Q: The target is mitochondrial Cx9C motif-containing protein 4 from Agaricomycetes incertae sedis: MSQGTPKPSEPPCQAEACALQACLNKNTYSPDKCDQHLRKLYKCCQSMYDSTDGKGESTACPMQSVVLRWLKTHGESP

The starting antibody Fv is: VH: EVQLVESGGGLVQPGGSLRLSCAASGFKFTYQSIHWVRQAPGKGLEWVGWIAPTIEKTNYADSVKGRFTISADTSKNTAYLQMNSLRAEDTAVYYCARGFLLTFSRNPTVTPGDYWGQGTLVTVSS VL: DIQMTQSPSSLSASVGDRVTITCRASQDISDSLAWYQQKPGKAPKLLIYSADKLQSGVPSRFSGSGSGTDFTLTISSLQPEDFATYYCQQYDSWPLTFGQGTKVEIK

Structure prediction before any mutation:
């Protein structure tokens, strides 16, 4: 699925959300194993918010404040 | 070791308020979630509500919406259930249980509770 | 709200028996179904999640099956420690809901 400007009928970042959900389903009570998938989703969500000046929405993404907070604490990991 | 301990139960009059605590140890729940579940004496389990501090989301059963509020203090690793406008039918043992998010979106899905506390009794009686 | 209906409400069985408890959802919940065991005076214990996945530390005599609206918990050879009340719970849709419970008594 292309990142950035999705088709009107597909929520932005849906592919990243689906990949995360698949990982969490496989690792239901060990979500730390899915940290890289969460990072990819939230980076996609932040790119969507940046390209829409914070006005965009996606059912695959939480509020921008949640995304920013998480990336600030985890986005600098090696 | 994962552990959850509820506290704050007691006897309260109808219309009164009470605040329950769920102290967690062995995990940080900024990335997990907490369910509140109650059980009236001799009755079955009833889900009350839930909080995921990481995504700043809560949800409630219809029977408690507008009267109960769930919050968390991540610095104390504790979740709270504020109960207002209490009624006799709120009499129950209240449990907290750990869960995890299955999605990290605005409309999350969740796991069932894998670890539960021992419960705290709330009695609403004149 | 999704109603969860368990059958039977109670049963009596002997050690070694195969026990089957069913749970019906009022609408399709896919495989988002958990089973719990609760002994008197204790908190519930998770046995099964995702309809058929056994929680860590749960004896293999417990199994779950089903999808959609009809689900089953099976105890293949009942043991004395399995005397308890069993609950199903759907977690497909908010609010989460439990079945009314099935009490298992050992003769």
């Amino acid at each position: 699925m292309s990142q950035g400007t999705p088709k009107p009928s597909e929520p932005p970042c849906q592919a990243e959300a689906c990949a995360l959900q698949a990982c969490l389903n496989k690792n239901t009570y060990s979500p730390d194993k899915c940290d890289q998938h969460l990072r990819k989703l939230y980076k996609c969500c932040q790119s969507m918010y940046d390209s829409t000046d914070g006005k965009g929405e996606s059912t695959a993404c939480p509020m921008q404040s949640v995304v920013l907070r998480w990336l600030k604490t985890h986005g600098e990991s090696p | 070791e994962v552990q959850l301990v509820e506290s704050g139960g007691g006897l309260v009059q109808p219309g009164g308020s009470l605040r329950l605590s769920c102290a967690a140890s062995g995990f940080k729940f900024t990335y997990q979630s907490i369910h509140w579940v109650r059980q009236a004496p001799g009755k079955g389990l009833e889900w009350v509500g839930w909080i995921a501090p990481t995504i700043e989301k809560t949800n409630y059963a219809d029977s408690v919406k507008g009267r109960f509020t769930i919050s968390a203090d991540t610095s104390k690793n504790t979740a709270y259930l504020q109960m207002n406008s209490l009624r006799a039918e709120d009499t129950a043992v209240y449990y907290c249980a750990r869960g995890f998010l299955l999605t990290f979106s605005r409309n999350p899905t969740v796991t069932p509770g894998d670890y539960w506390g021992q419960g705290t009794l709330v009695t609403v009686s004149s | 709200d999704i109603q969860m209906t368990q059958s039977p409400s109670s049963l009596s069985a002997s050690v070694g028996d195969r026990v089957t408890i069913t749970c019906r959802a009022s609408q399709d919940i896919s495989d988002s179904l958990a089973w719990y065991q609760q002994k008197p005076g204790k908190a519930p214990k998770l046995l099964i999640y995702s309809a058929d996945k056994l929680q860590s530390g749960v004896p293999s005599r417990f199994s779950g099956s089903g999808s959609g609206t009809d689900f089953t918990l099976t105890i293949s050879s009942l043991q004395p420690e399995d005397f308890a009340t069993y609950y199903c719970q759907q977690y497909d849709s908010w609010p989460l809901t439990f079945g009314q419970g099935t009490k298992v008594e050992i003769k």

A: All structures and changes in binding here are predictions, not measurements.

Q: Numbering each chain sequentially, is binding gained or reduced with VL Gln55→Leu?

A: Gained, by prediction, so this candidate becomes the current lead. The CDR-L2 glutamine only grazes target Tyr29, whereas leucine packs against it. A nonpolar side chain probably suits that aromatic ring better.

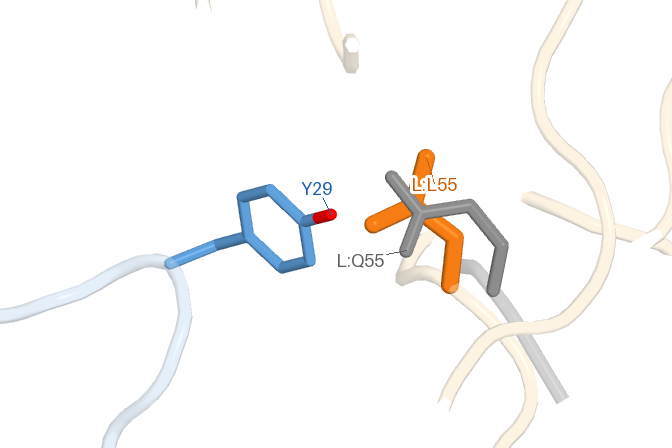
VL Gln55→Leu beside target Tyr29, with the old side chain gray, the new orange and the target blue. Only one of the repeated predictions is pictured each time, with dashes for its possible hydrogen bonds; the description keeps to bonds found in a majority of the models.

Q: Verdict on VH Phe100→Val with Arg106→Gln?

A: Predicted beneficial; both carry forward. In CDR-H3, the smaller valine still meets target Tyr29 and Pro31. Arginine's salt bridge to target Glu57 and hydrogen bonds to target Tyr49 and the Cys61 backbone give way to glutamine resting against Pro62 and Met63. VH Thr111 also gains a hydrogen bond to target Tyr29. Neither mutation can be credited alone.

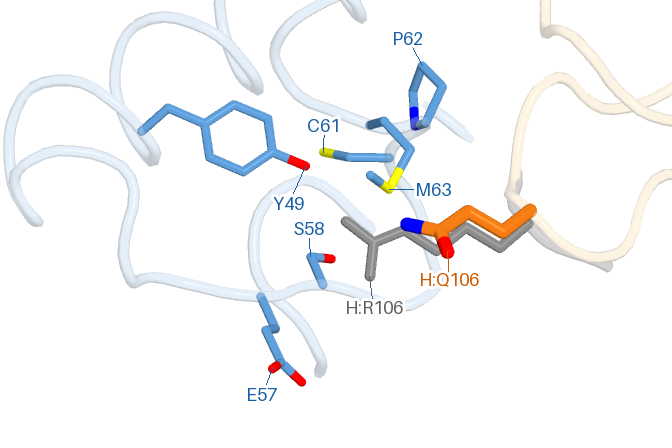
VH Arg106→Gln among target Tyr49, Glu57, Cys61, Pro62 and Met63.

Q: If the VH Tyr31→Arg, Phe104→Lys variant were made, would it lose grip?

A: Yes, its predicted grip would loosen greatly, so the current lead stays. Tyr31 in CDR-H1 lies against target Leu24, Pro31 and Leu38 and hydrogen-bonds to Asp35. Phe104 in CDR-H3 nestles among target Leu20, Leu24, Leu38 and Tyr42. The variant cannot be placed reliably, but positive charges plausibly suit this largely hydrophobic surface poorly.

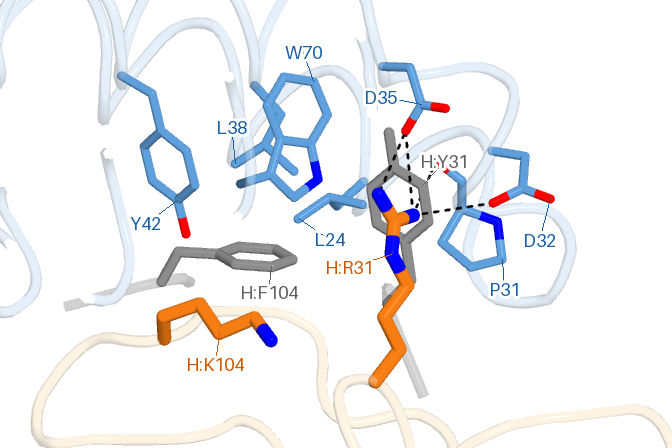
VH Tyr31→Arg and Phe104→Lys with target Leu24, Asp35, Leu38 and Tyr42.

Q: Explain what VH Thr109→Lys with Pro112→Gly does to binding.

A: The pair enhances predicted binding and joins the current lead. Within CDR-H3, lysine brushes target Gln21, where threonine had no lasting contact. Glycine loses proline's backbone hydrogen bond to target Tyr29, and VH Thr111 loses its bond and packing there too. These contacts don't explain the gain.

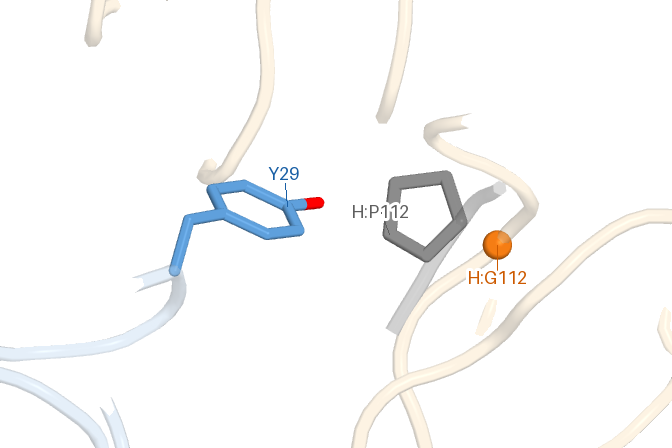
VH Pro112→Gly beside target Tyr29.

Q: Is binding diminished with VH Val100→Leu and VL Tyr49→Met?

A: Yes, predicted binding is diminished; neither is kept. Leucine trades target Tyr29 for Thr28 while retaining Pro31. In the VL framework, methionine keeps tyrosine's contact with target Thr28 but not Tyr29. VH Asp114 and VL Leu46 also stop packing against that ring, suggesting that its enclosure matters.

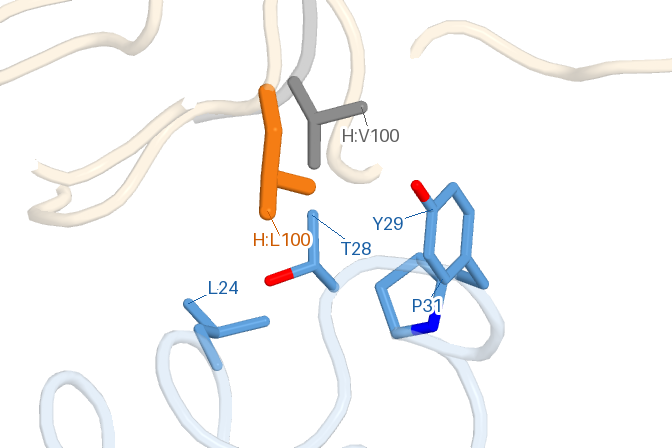
VH Val100→Leu with target Leu24, Thr28, Tyr29 and Pro31.

Q: Is binding gained or reduced with VH Tyr31→Glu, Gln32→Gly, Leu102→Phe and Gln106→His?

A: Sharply reduced in the prediction, so all are dropped. In the current lead, Tyr31 bonds to target Asp35, Gln32 skims target Pro31, Leu102 meets target Leu24, and Gln106 engages target Cys61 through Met63. No dependable arrangement emerges for the variant. Glutamate might be repelled by target Asp32 and Asp35, though its effect isn't isolated.

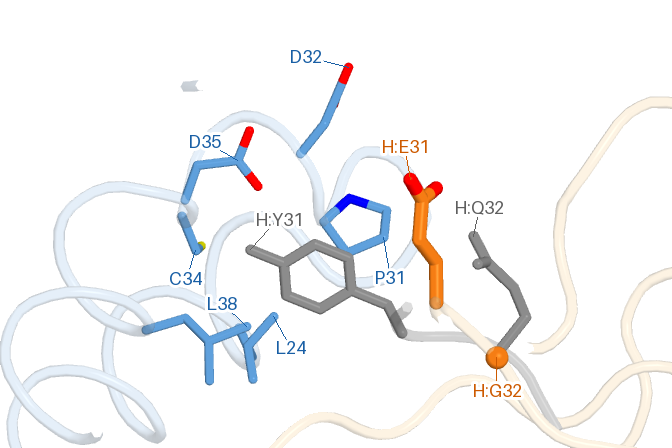
VH Tyr31→Glu and Gln32→Gly overlaid on the earlier pose, near target Pro31, Asp32 and Asp35.

Q: Verdict on VL Ser93→Tyr?

A: Detrimental, as computed; serine stays. Neither residue makes steady target contact from this CDR-L3 position, so the contacts offer no explanation.

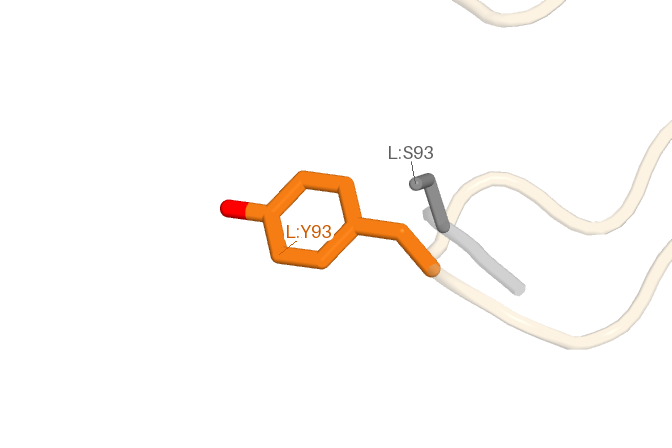
VL Ser93→Tyr, with no target residue near enough to draw.

Q: Would a VH Thr54→Val variant lose grip?

A: Yes, its modelled grip would loosen, so threonine remains. This CDR-H2 residue lightly touches target Val66 and Trp70, and valine also grazes Arg69. Replacing a hydroxyl with a methyl may cost useful polarity, but such faint contacts leave the cause unclear.

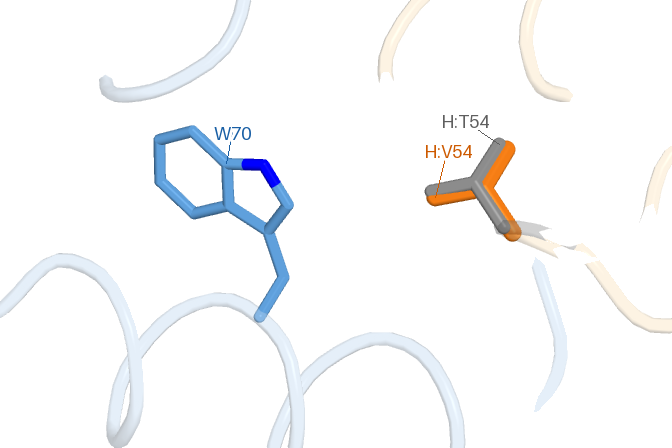
VH Thr54→Val beside target Trp70.

Q: Explain what VH Lys57→Ile does to binding.

A: It impairs predicted binding and is set aside. Neither side chain holds onto the target from this CDR-H2 site. Elsewhere, VH Thr111 gains packing against target Thr28, and the VH Gly112 backbone bonds to target Tyr29, which doesn't account for a loss.

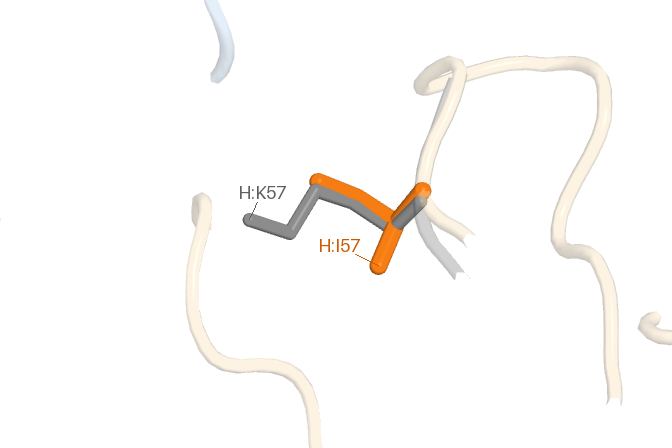
VH Lys57→Ile, with no target residue within drawing range.

Q: Is binding diminished in the VH Leu101→Ile variant?

A: No, it is predicted to be about the same, and the current lead stands. Both isomers only skim target Leu24 from CDR-H3. VH Val100 loses its packing against target Pro31, apparently at little cost.

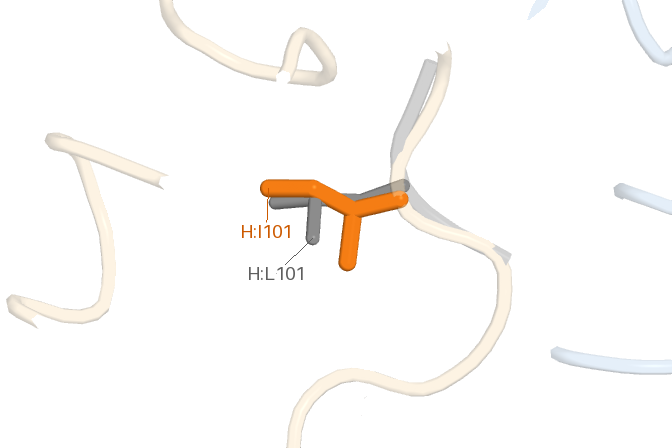
VH Leu101→Ile, with no target residue close enough to show.

Q: Is binding gained or reduced with VH Gln32→Glu, Lys57→Ile, Leu101→Ile and Gly113→Phe?

A: Gained, as modelled; all four enter the current lead. Position 32 in CDR-H1 still brushes target Pro31, 101 still brushes target Leu24, and 57 remains without steady contact. Phenylalanine in CDR-H3 newly grazes target Tyr29. VH Thr111 now lies against target Thr28 and Tyr29, and the VH Gly112 backbone bonds to the latter, while VH Ser105 eases off target Ala60.

A snugger fit around target Tyr29 may help. Since Ile57 alone was unfavorable and Ile101 neutral, the gain presumably involves the other mutations or the combination.

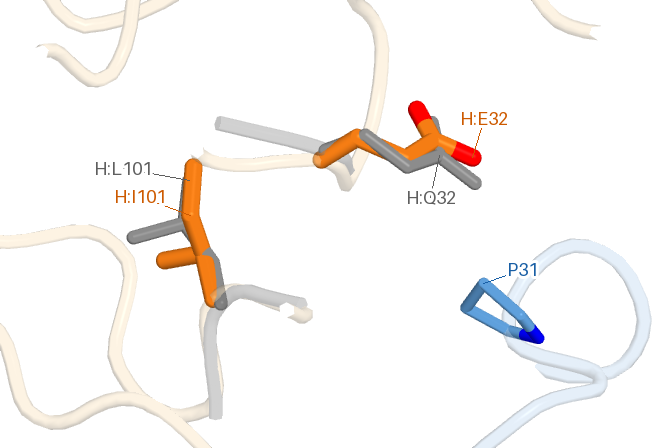
VH Gln32→Glu and Leu101→Ile with target Pro31.

Q: Verdict on VH Tyr31→Asp, Thr103→Ser and Phe113→Asp, plus VL Tyr49→Val?

A: Strongly detrimental, by prediction; none is retained. The mutations remove VH Tyr31 from beside target Asp32 and Asp35, VH Thr103 from target Gln21, and both VH Phe113 and VL Tyr49 from around target Tyr29. The variant's position is too uncertain to assign contacts, but lost aromatic packing and charge repulsion are plausible causes.

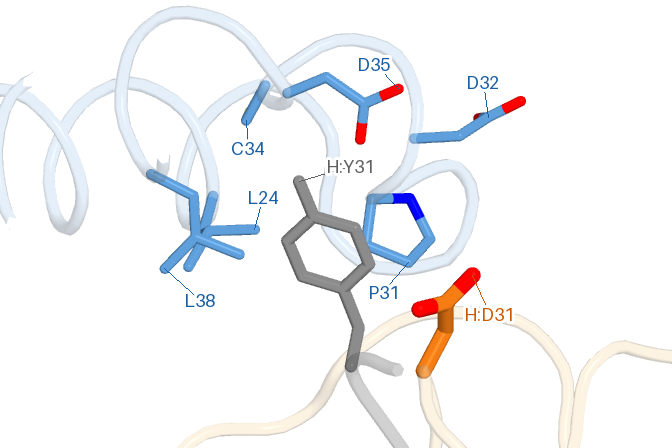
VH Tyr31→Asp superimposed on the earlier pose, near target Leu24, Asp32, Asp35 and Leu38.

Q: With VH Val100→Phe, Ser105→Thr, Gly112→Pro and Phe113→Pro, would the antibody lose grip?

A: Yes, its grip is expected to loosen greatly, so the candidate is discarded. Position 100 still meets target Tyr29 and Pro31, 112 keeps its backbone bond, and threonine settles more firmly against target Thr59 and Ala60. Position 113 loses its light touch on target Tyr29, and VH Gln106 exchanges target Met63 for a Cys61 backbone bond. These modest shifts hardly explain the drop; adjacent prolines might strain CDR-H3.

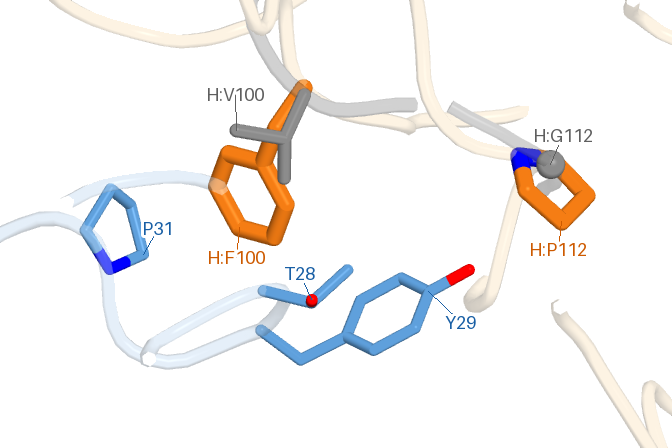
VH Val100→Phe and Gly112→Pro with target Thr28, Tyr29 and Pro31.

Q: Explain what VH Tyr31→His, Glu56→Ile and Thr103→Asn, with VL Lys53→Ala, do to binding.

A: They severely impair computed binding and are not adopted. Histidine still bonds to target Asp35 but loses the bond to its backbone and the packing against Leu24, Asp32 and Asp35. Isoleucine forfeits CDR-H2's salt bridge to target Arg69 and contact with Val66. Asparagine only grazes target Gln21, and VL position 53 has no steady contact either way. VH Phe104 also slips off target Leu20 and Leu24, so several losses probably add up.

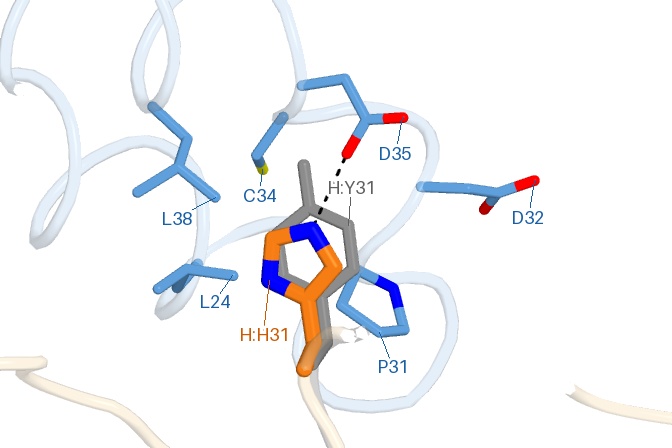
VH Tyr31→His with target Leu24, Pro31, Asp35 and Leu38.

Q: Is binding diminished with VH Val100→Thr and Phe104→Thr?

A: Yes, greatly diminished in the prediction; the current lead holds. Thr100 keeps target Pro31 but loses Tyr29. Thr104 merely skirts target Leu20, Leu38 and Tyr42, against which phenylalanine sat snugly. VH Tyr31 gains a bond to the target Cys34 backbone, but small polar side chains seem poor substitutes for the hydrophobic ones.

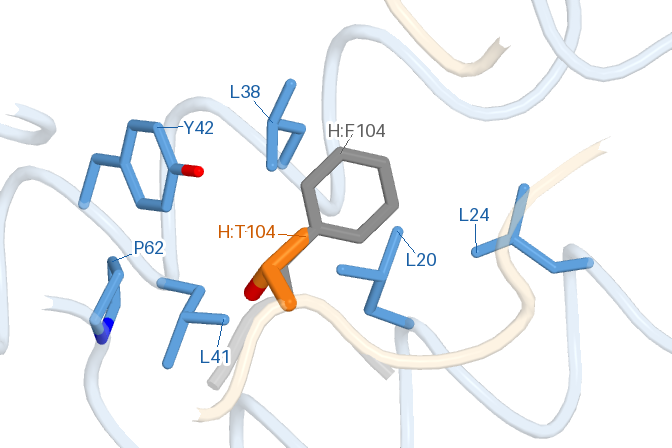
VH Phe104→Thr among target Leu20, Leu24, Leu38 and Tyr42.

Q: Is binding gained or reduced with VH Gln106→Arg and Gly112→Pro?

A: Reduced, as computed, so neither reversion is kept. Arginine regains its hydrogen bond to target Tyr49 and keeps Met63, but loses Pro62 without restoring the Glu57 salt bridge. Proline preserves the backbone bond to target Tyr29, and VH Ser105 regains packing against target Ala60. The contacts don't single out a cause.

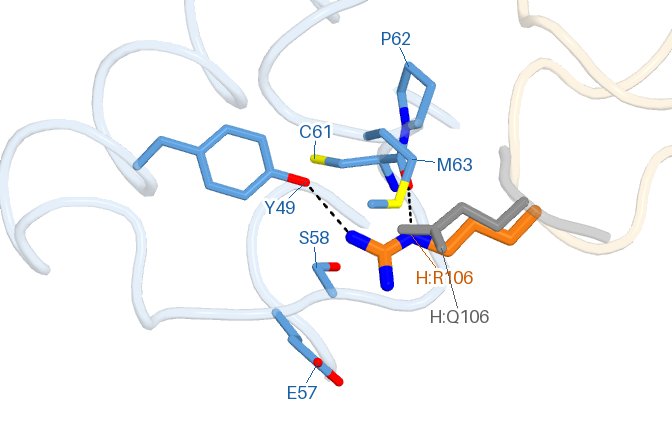
VH Gln106→Arg with target Tyr49, Glu57, Pro62 and Met63.

Q: Verdict on VH Val100→Ile with Ser105→Gly?

A: Roughly neutral, by prediction, leaving the current lead unchanged. Isoleucine, branched like valine, preserves contact with target Tyr29 and Pro31. Glycine, like serine, only brushes the target loop from Thr59 to Pro62. VH Phe104 loses target Leu24 and VH Gln106 loses target Met63, perhaps offset by VH Tyr31 bonding to the target Cys34 backbone.

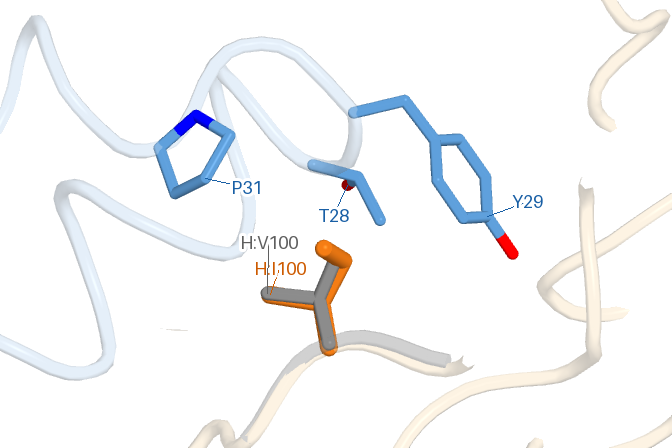
VH Val100→Ile with target Thr28, Tyr29 and Pro31.

Q: Which design is best overall?

A: The candidate that added VH Gln32→Glu, Lys57→Ile, Leu101→Ile and Gly113→Phe. It also carries VH Phe100→Val, Arg106→Gln, Thr109→Lys and Pro112→Gly, plus VL Gln55→Leu. It is predicted to bind far better than the start, with a confidently modelled interface.

Its sequence is: VH: EVQLVESGGGLVQPGGSLRLSCAASGFKFTYESIHWVRQAPGKGLEWVGWIAPTIEITNYADSVKGRFTISADTSKNTAYLQMNSLRAEDTAVYYCARGVILTFSQNPKVTGFDYWGQGTLVTVSS VL: DIQMTQSPSSLSASVGDRVTITCRASQDISDSLAWYQQKPGKAPKLLIYSADKLLSGVPSRFSGSGSGTDFTLTISSLQPEDFATYYCQQYDSWPLTFGQGTKVEIK

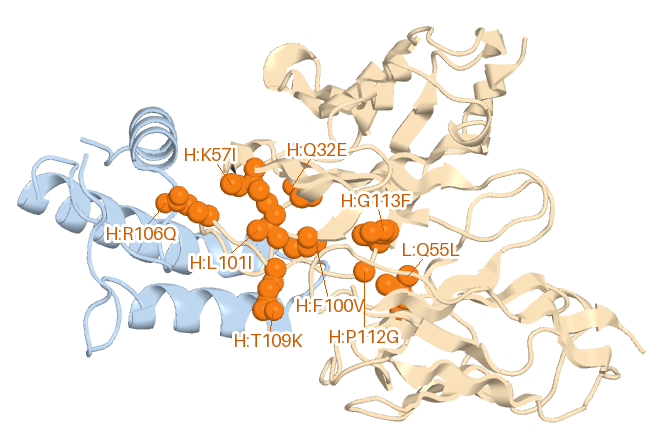
The final complex, with the target pale blue, the binder pale orange and side chains differing from the start as orange spheres.

Q: What does this target want from a binder?

A: The predictions favor aromatic side chains against its helices: VH Phe104 among target Leu20, Leu24, Leu38 and Tyr42, and VH Tyr31 combining packing with hydrogen bonds to target Asp35.

They also favor enclosing target Tyr29 with VL Leu46, Tyr49 and Leu55 and VH Val100, Thr111, Gly112 and Asp114. Nonpolar VL Leu55 is the only gain isolated by a single mutation, while valine or isoleucine appears to suit VH 100. Elsewhere, neutral VH Gln106 meets target Pro62 and Met63, hydrophobic VH Ile55 covers target Val66, and acidic VH Glu56 pairs with target Arg69.

The predictions disfavor charged or smaller replacements at VH 31 and 104, losing the VL Tyr49 ring, and prolines at VH 112 and 113, though all that evidence comes from combined mutations. Peripheral sites need care too: VH Thr54→Val, VH Lys57→Ile and VL Ser93→Tyr each weaken predicted binding when made alone.